Side-chain changes in a minibinder against 3-phospho-D-glycerate guanylyltransferase

A loop proline, just past the end of a hydrophobic strand, marked the site addressed here on 3-phospho-D-glycerate guanylyltransferase from Rhodobacterales. A 68-residue minibinder lay across it with two helices. All structures and outcomes below were predicted by computation, and none was checked by experiment.

Target sequence: MSAAVKCSKRLAVIPMKDPSRAKTRLSMALAPRDREALARGLFRSTITRLQEAVAMLPEGAADIAVVSNSPVIARIARQAGLICIDDNDPGTLSLAVEAAADWAAAKGYEALCVLPGDLADPSPDDLAQLLAYPLDGTRAVLCPATDLGTNALLVPLPCPFAFAYGQKSLIAHRRAAEDAGLCPVVLPLDSLRIDVDTAEDLSCLLAQDPQALVREGAR

Starting binder sequence: GKEELRRVFREMDRASQRYLRDHDEGASSERIERDWEERKRINAKVMKAFREYKRELKRRGLPESELQ

In silico complex, binder last:
């Protein structure tokens, strides 16, 4: 029975594009090879810290999956021992997350946590707090980006509302949750607010971790 | 205990609604910052209550699955 009960209570998913399509806002600051290296580095860092967070939780609390149609990303995920969900390149982040939510609900997961693969410095403590936050059938949890986007969320499964990633998505997700009868909770998890998307973000990352690009073969 | 944990979660619920309402109503940057800091204070209470309940479970020989 142990293999059949492998389904944990919650699934944390990281939707991730092929590195060749990542970090386009940095095209003026980094050559394509360096942008791909940055994308892989942030993804690996996010995986490591998320694995540390899950290890802080009781057994069976959460599993980790990556959502991607990229062979590069799938290989990294499998090497880390993670579930890999092929979303067949649905075109948008919202559709990728919906595919993951449907997959997770069919597997019997009770909640879905969605995390970006490009957080600058996510702390395992913040990730564990998010993953363990009680939904009680009454809550949806939102972790905003600094620009009123949604960097992370935790929702019940089946999810009773449509995902609406994009500009100021915090507001769209809050309204969707309320319309579905859920109480939106905004968690103040500072380490989850900053993703690496601009040259300024990159400068902050390198000030904290000068080796971030070198580890992935950047120049 | 568990009752204290429930109380602080409800406190976070209310603070989140205040933050979201203030955004909807166009509150000043200063008010929004105060709402964020208030939630940080409440989150510290959540973490403290969580750790205390975990210690209580250990003292009573109860499994950590009670935290979930």
């Amino acid at each position: 029975m142990s293999a059949a009960v492998k389904c944990s209570k919650r699934l944390a998913v990281i939707p991730m594009k092929d590195p060749s399509r990542a970090k386009t806002r940095l095209s003026m600051a980094l050559a394509p090879r360096d942008r791909e290296a940055l994308a892989r580095g942030l993804f690996r860092s996010t995986i490591t810290r998320l694995q540390e967070a899950v290890a802080m939780l009781p057994e069976g609390a959460a599993d980790i999956a990556v959502v991607s149609n990229s062979p590069v990303i799938a290989r990294i995920a499998r090497q880390a021992g993670l579930i890999c969900i092929d979303d067949n390149d649905p075109g948008t982040l919202s559709l990728a997350v919906e595919a993951a939510a449907d997959w997770a609900a069919a597997k019997g997961y009770e909640a879905l946590c969605v995390l970006p693969g490009d957080l600058a410095d996510p702390s395992p403590d913040d990730l564990a707090q998010l993953l363990a936050y009680p939904l009680d059938g009454t809550r949806a949890v939102l972790c905003p980006a600094t620009d009123l986007g949604t960097n992370a969320l935790l929702v019940p499964l089946p999810c009773p509302f449509a995902f609406a990633y994009g500009q100021k998505s915090l507001i769209a997700h809050r309204r969707a949750a309320e319309d579905a009868g859920l109480c939106p909770v905004v968690l103040p998890l500072d380490s989850l607010r900053i993703d690496v998307d601009t040259a300024e973000d990159l400068s902050c990352l390198l000030a904290q971790d000068p080796q971030a690009l070198v580890r992935e073969g950047a120049r | 205990g568990k009752e204290e944990l429930r109380r602080v979660f409800r406190e976070m619920d209310r603070a989140s609604q205040r933050y979201l309402r203030d955004h909807d109503e166009g509150a000043s940057s200063e008010r929004i910052e105060r709402d964020w800091e208030e939630r940080k204070r409440i989150n510290a209470k959540v973490m403290k209550a969580f750790r205390e309940y975990k210690r209580e479970l250990k003292r009573r020989g109860l499994p950590e699955s009670e935290l979930q």

That proline, target P188, initially touched M12 on the binder's first helix and W36, R39, K40 and N43 on its second. Residues numbered above 68 always belong to the target, and the others to the binder unless stated. Each trial was built on and compared with the best design so far, called the reference.

In trial 1, the predicted grip of the Q17->N/L20->T variant on the target tightened. On the first helix, Q17 had hydrogen-bonded to the backbone of target P184, and L20 had rested against R174, P184 and V186. In a shifted pose, N17 bonded to R174 and the smaller T20 kept only its contact with that arginine. D24 lost its salt bridge to R174, while F9 and M12 reached V185. The shorter side chains may have let the helix settle differently, and both were carried forward.

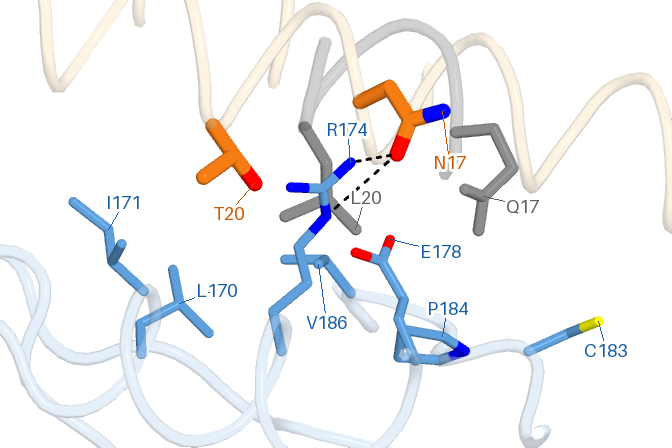
Q17->N/L20->T near target R174, P184 and V186, with old side chains gray, new ones orange and target residues blue. These views use one predicted model apiece and draw its polar contacts as dashes; the text goes by what most predictions agree on, which may be fewer bonds.

Trial 2 concerned D13->Y/K40->I, which greatly worsened predicted binding. D13 on the first helix had formed a salt bridge with target R139, and K40 on the second had formed one with D190. The variant could not be placed reliably, plausibly because both ion pairs were removed at once.

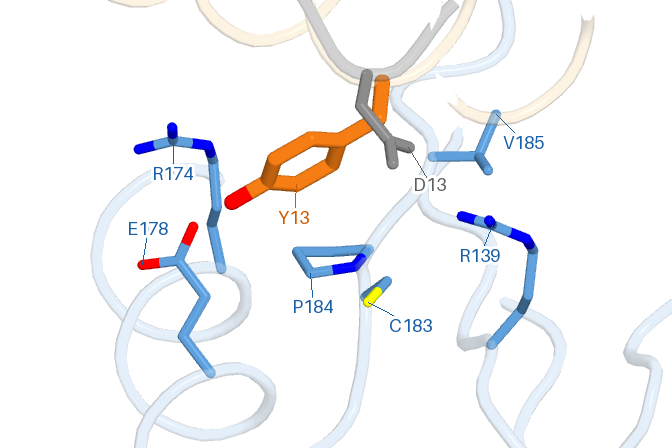
D13->Y, laid onto the reference pose, near target R139, C183 and V185.

Once E33->Q/W36->M was in the sequence in trial 3, expected affinity was much lower. On the second helix, E33 had paired with target R193, while W36 had covered P144, P188 and R193 and hydrogen-bonded to D190. No dependable pose emerged. Glutamine lacks the charge, and methionine lacks both the ring and the hydrogen-bond donor, so either could have contributed.

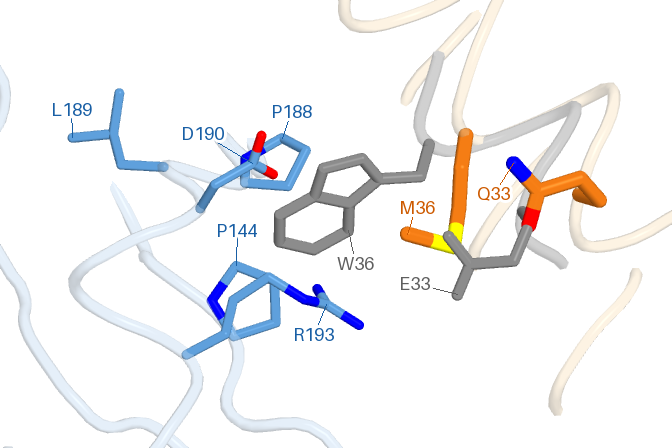
E33->Q/W36->M near target P144, P188, D190 and R193.

In trial 4, the modelled grip of the T20->L variant loosened sharply. T20 had lain against target R174, and restoring leucine left the binder's position uncertain. Leucine had been accommodated beside Q17 in the starting design, so the preference for a small polar threonine may have depended on N17.

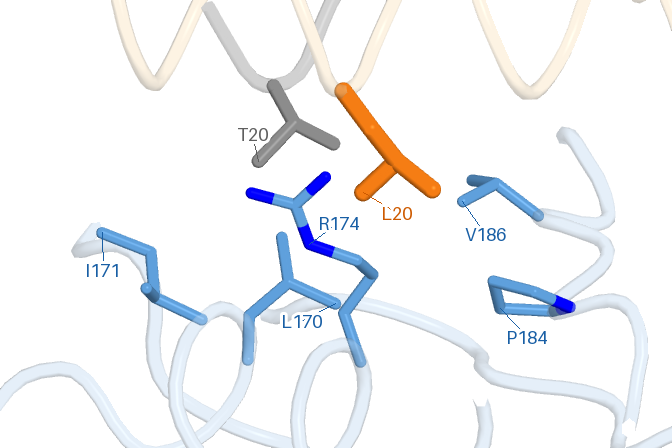
T20->L near target L170, R174 and V186.

Trial 5 introduced R39->L/M47->Q, which improved computed binding. On the second helix, R39 had touched target P188 and hydrogen-bonded to the V186 backbone. L39 gave up that bond but packed against both residues, suggesting that this nonpolar patch suited a hydrocarbon better than a charge. Q47 retained methionine's contact with Q129 but not with Y133. Elsewhere, M12 gained contact with P188 and N17 lost its bond to R174. The two changes entered the reference together, their shares unresolved.

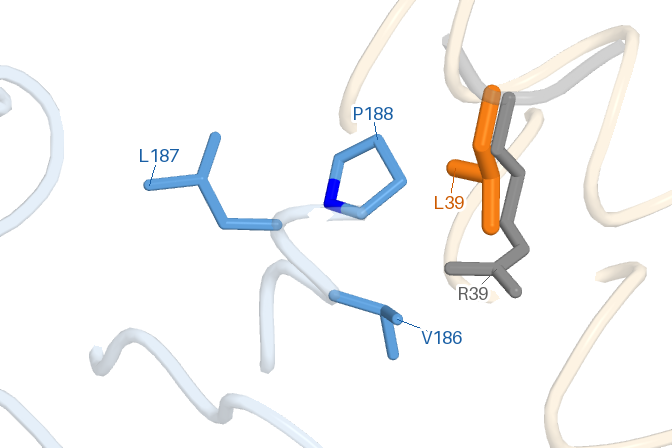
R39->L near target V186, L187 and P188.

With L39->G/Q68->L in place in trial 6, predicted affinity was lower. Glycine only grazed target P188 and no longer reached V186, and N43 also lost P188. At the binder's C-terminus, Q68 had merely brushed D136, whereas L68 met A132. That new contact apparently did not repay the lost packing, or the flexibility that glycine brings to a helix.

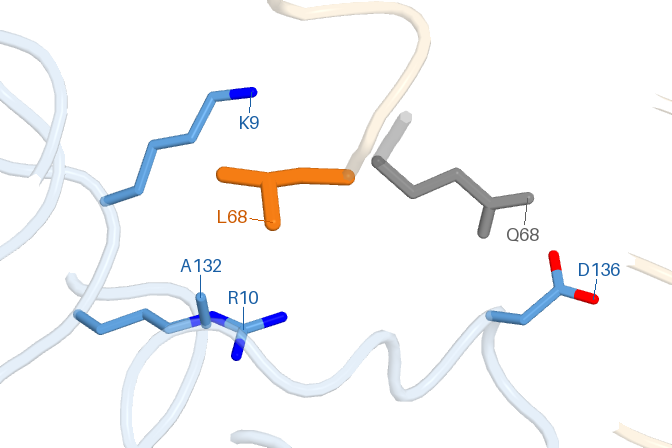
Q68->L near target R10, A132 and D136.

In trial 7, the computed hold of the D13->M/Y19->I variant weakened greatly. D13 had paired with target R139 and touched C183, and Y19, further along the first helix, had leaned on V186. As with the earlier replacement of D13, no reliable pose remained. This pointed to the salt bridge, although a second change accompanied it each time.

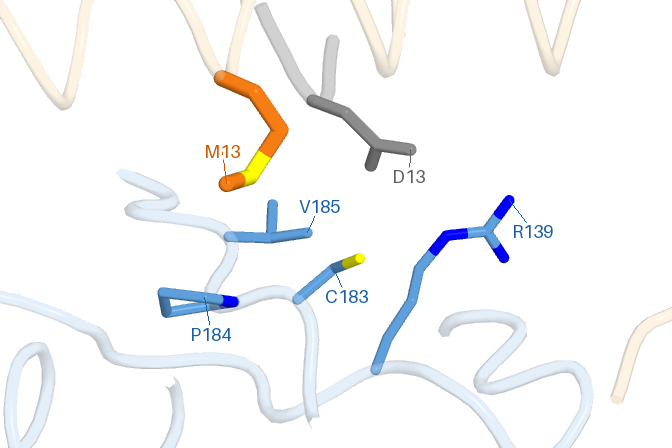
D13->M near target R139, C183 and V185.

Trial 8 brought L39->Y/E64->F, which made predicted binding far worse. L39 had fitted against target V186 and P188, whereas the loop residue E64 had scarcely reached target P58. The variant had no well-defined placement, so crowding by the larger tyrosine remained only a possible explanation.

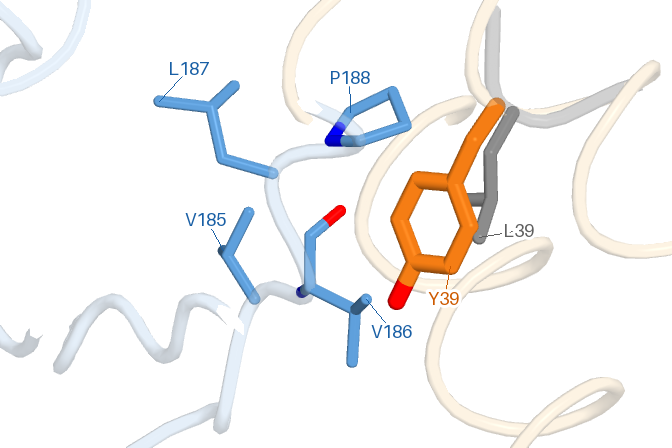
L39->Y, laid onto the reference pose, near target V186, L187 and P188.

Once Y19->F/W36->G was introduced in trial 9, modelled affinity fell steeply. F19 kept tyrosine's contact with target V186 and added L170. G36 retained only a faint touch on P188, losing P144, R193 and the bond to D190, and the salt bridge from D13 to R139 also disappeared. Removal of the large indole seemed the likelier cause.

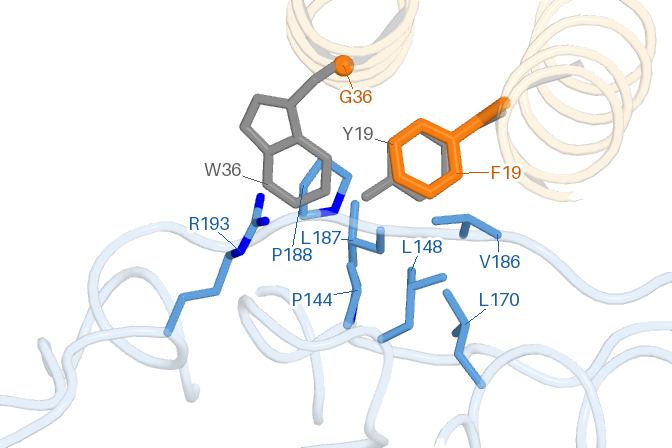
Y19->F/W36->G near target P144, L170, V186, P188 and R193.

In trial 10, the predicted grip of the Y19->W variant neither tightened nor loosened appreciably. Tyrosine had touched target V186, and tryptophan extended this to P144, L148 and L170, while D24 gained a salt bridge with K168. The contacts did not explain why the wider coverage brought no benefit. The reference kept Y19.

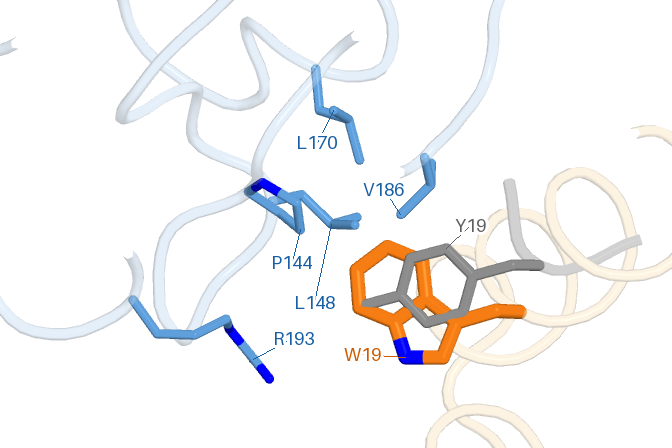
Y19->W near target P144, L148, L170 and V186.

Trial 11 concerned L39->M/K40->A, which severely impaired computed binding. M39 kept target P188 but lost V186, and A40 kept neither lysine's packing against P188 nor its salt bridge to D190. The binder shifted, taking M12 off P188 and H23 off L148. The two neighboring positions may have jointly held the second helix over the proline.

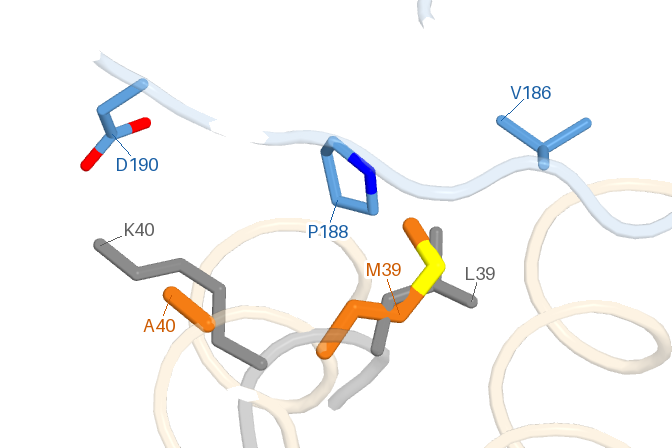
L39->M/K40->A near target V186, P188 and D190.

With H23->V/W36->Y in the sequence in trial 12, expected affinity was essentially unchanged. Late in the first helix, V23 preserved histidine's contact with target L148 and added I171. Y36 lost P144 but still covered P188 and R193 and bonded to D190. Another aromatic hydrogen-bond donor could apparently stand in for tryptophan, at least alongside V23. Neither change was retained.

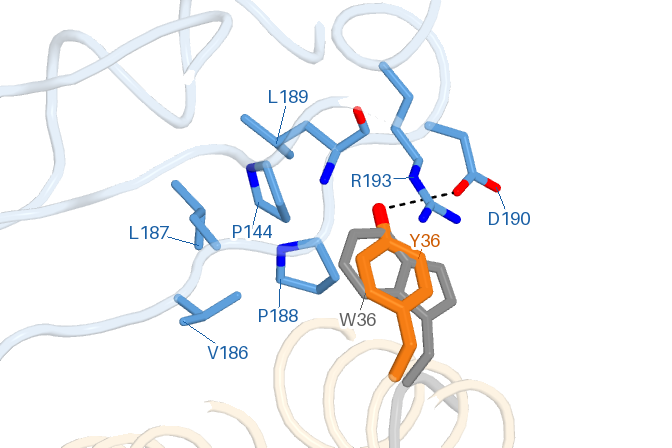
W36->Y near target P144, P188, D190 and R193.

In trial 13, the modelled grip of the L39->I/G61->S variant loosened. Like leucine, I39 touched target V186 and P188, but M12 lost L187 and P188. Loop position 61 made no lasting target contact in either form. Isoleucine's branch near the backbone may have disturbed the packing, although an effect of serine on the loop could not be excluded.

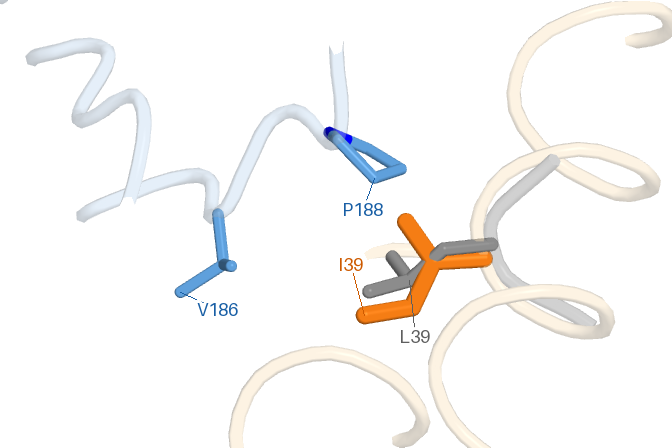
L39->I near target V186 and P188.

Trial 14 introduced H23->Y, which left predicted binding about where it was. Both rings lay against target L148, and elsewhere F50 lost contact with P134. Together with the valine variant, this suggested a tolerant position. H23 stayed in the reference.

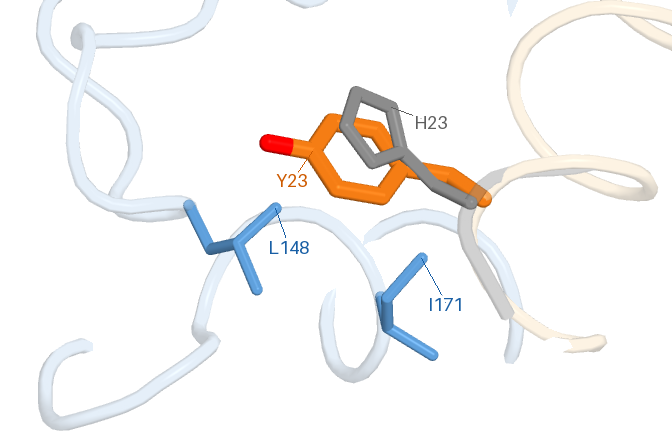
H23->Y near target L148 and I171.

Once S16->Y/W36->F was present in trial 15, computed affinity was far lower. S16, on the first helix, had nestled against target V185 and V186 and hydrogen-bonded to the V186 backbone. Y16 lost that bond and met L170, R174 and V186 in a shifted pose that took F9 off Y133 and P134. F36 kept P188 and R193 but lost P144 and the bond to D190. Both the added bulk at 16 and the missing donor at 36 could have mattered.

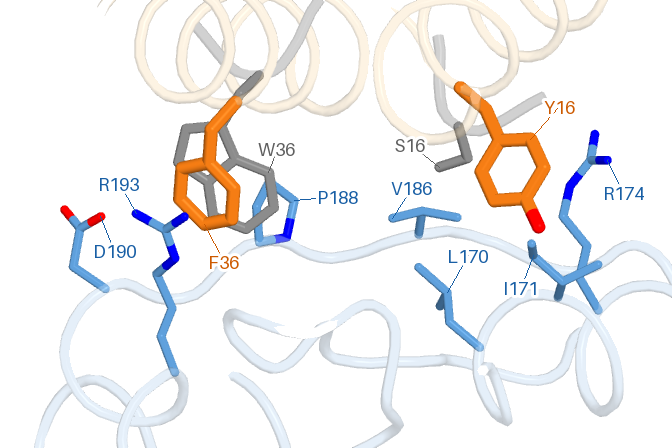
S16->Y/W36->F near target L170, R174, V186, P188 and D190.

In trial 16, the predicted grip of the F9->R variant tightened. Early in the first helix, F9 had rested on target Y133, P134 and R139. R9 kept the latter two, hydrogen-bonded to the P134 backbone and formed a salt bridge with D136. Elsewhere, Y19 gained a bond to R193 and Q47 one to Q129. These polar contacts presumably outweighed the nearby like charge of R139, and the change was kept.

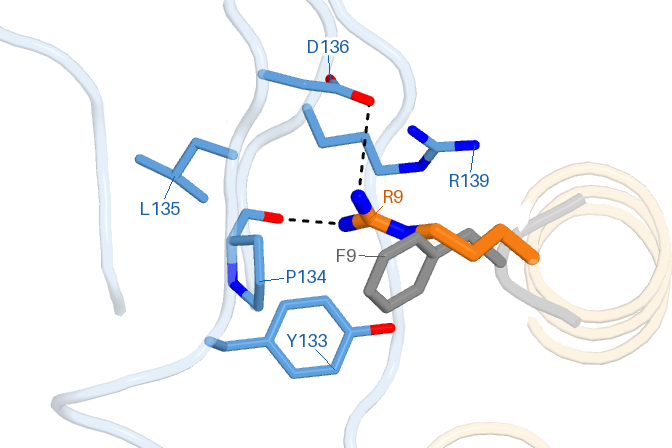
F9->R near target Y133, P134, D136 and R139.

The best design overall carried F9->R/Q17->N/L20->T/R39->L/M47->Q. Its interface was modelled with confidence, and it was predicted to bind far better than the start.

Final binder sequence: GKEELRRVRREMDRASNRYTRDHDEGASSERIERDWEELKRINAKVQKAFREYKRELKRRGLPESELQ

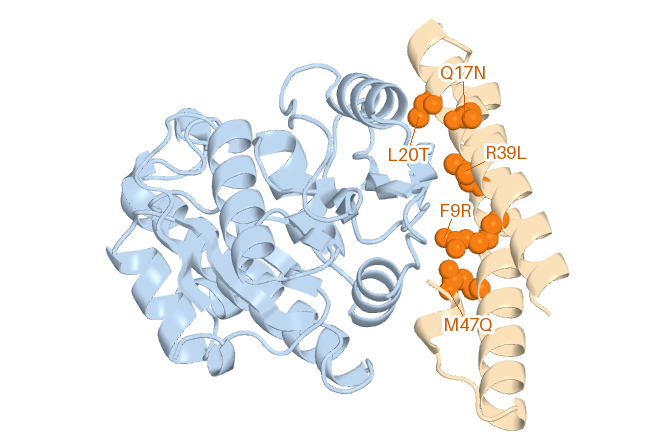
The final complex, with the target pale blue, the binder pale orange and side chains that differ from the start as orange spheres.

The predictions favored a binder that enclosed target V186 and P188 with nonpolar surface and paired with the surrounding charges. On the second helix, this meant an aromatic hydrogen-bond donor at 36, leucine at 39 and lysine at 40 facing D190, with N43 and Q47 bonding to Q129. On the first, it meant arginine at 9 for D136, methionine at 12 against P188, aspartate at 13 for R139, a small hydroxyl at 16 for the V186 backbone, and threonine at 20 in company with N17. Position 19 tolerated a larger ring, and position 23 accepted different shapes.

The predictions disfavored variants that removed the charges at 13 or 40, stripped the ring from 36, put bulk at 16, restored leucine at 20 beside N17, or replaced L39 with glycine, isoleucine, methionine or tyrosine. Apart from those at positions 9 and 20, these preferences were inferred from paired changes or from contacts alone.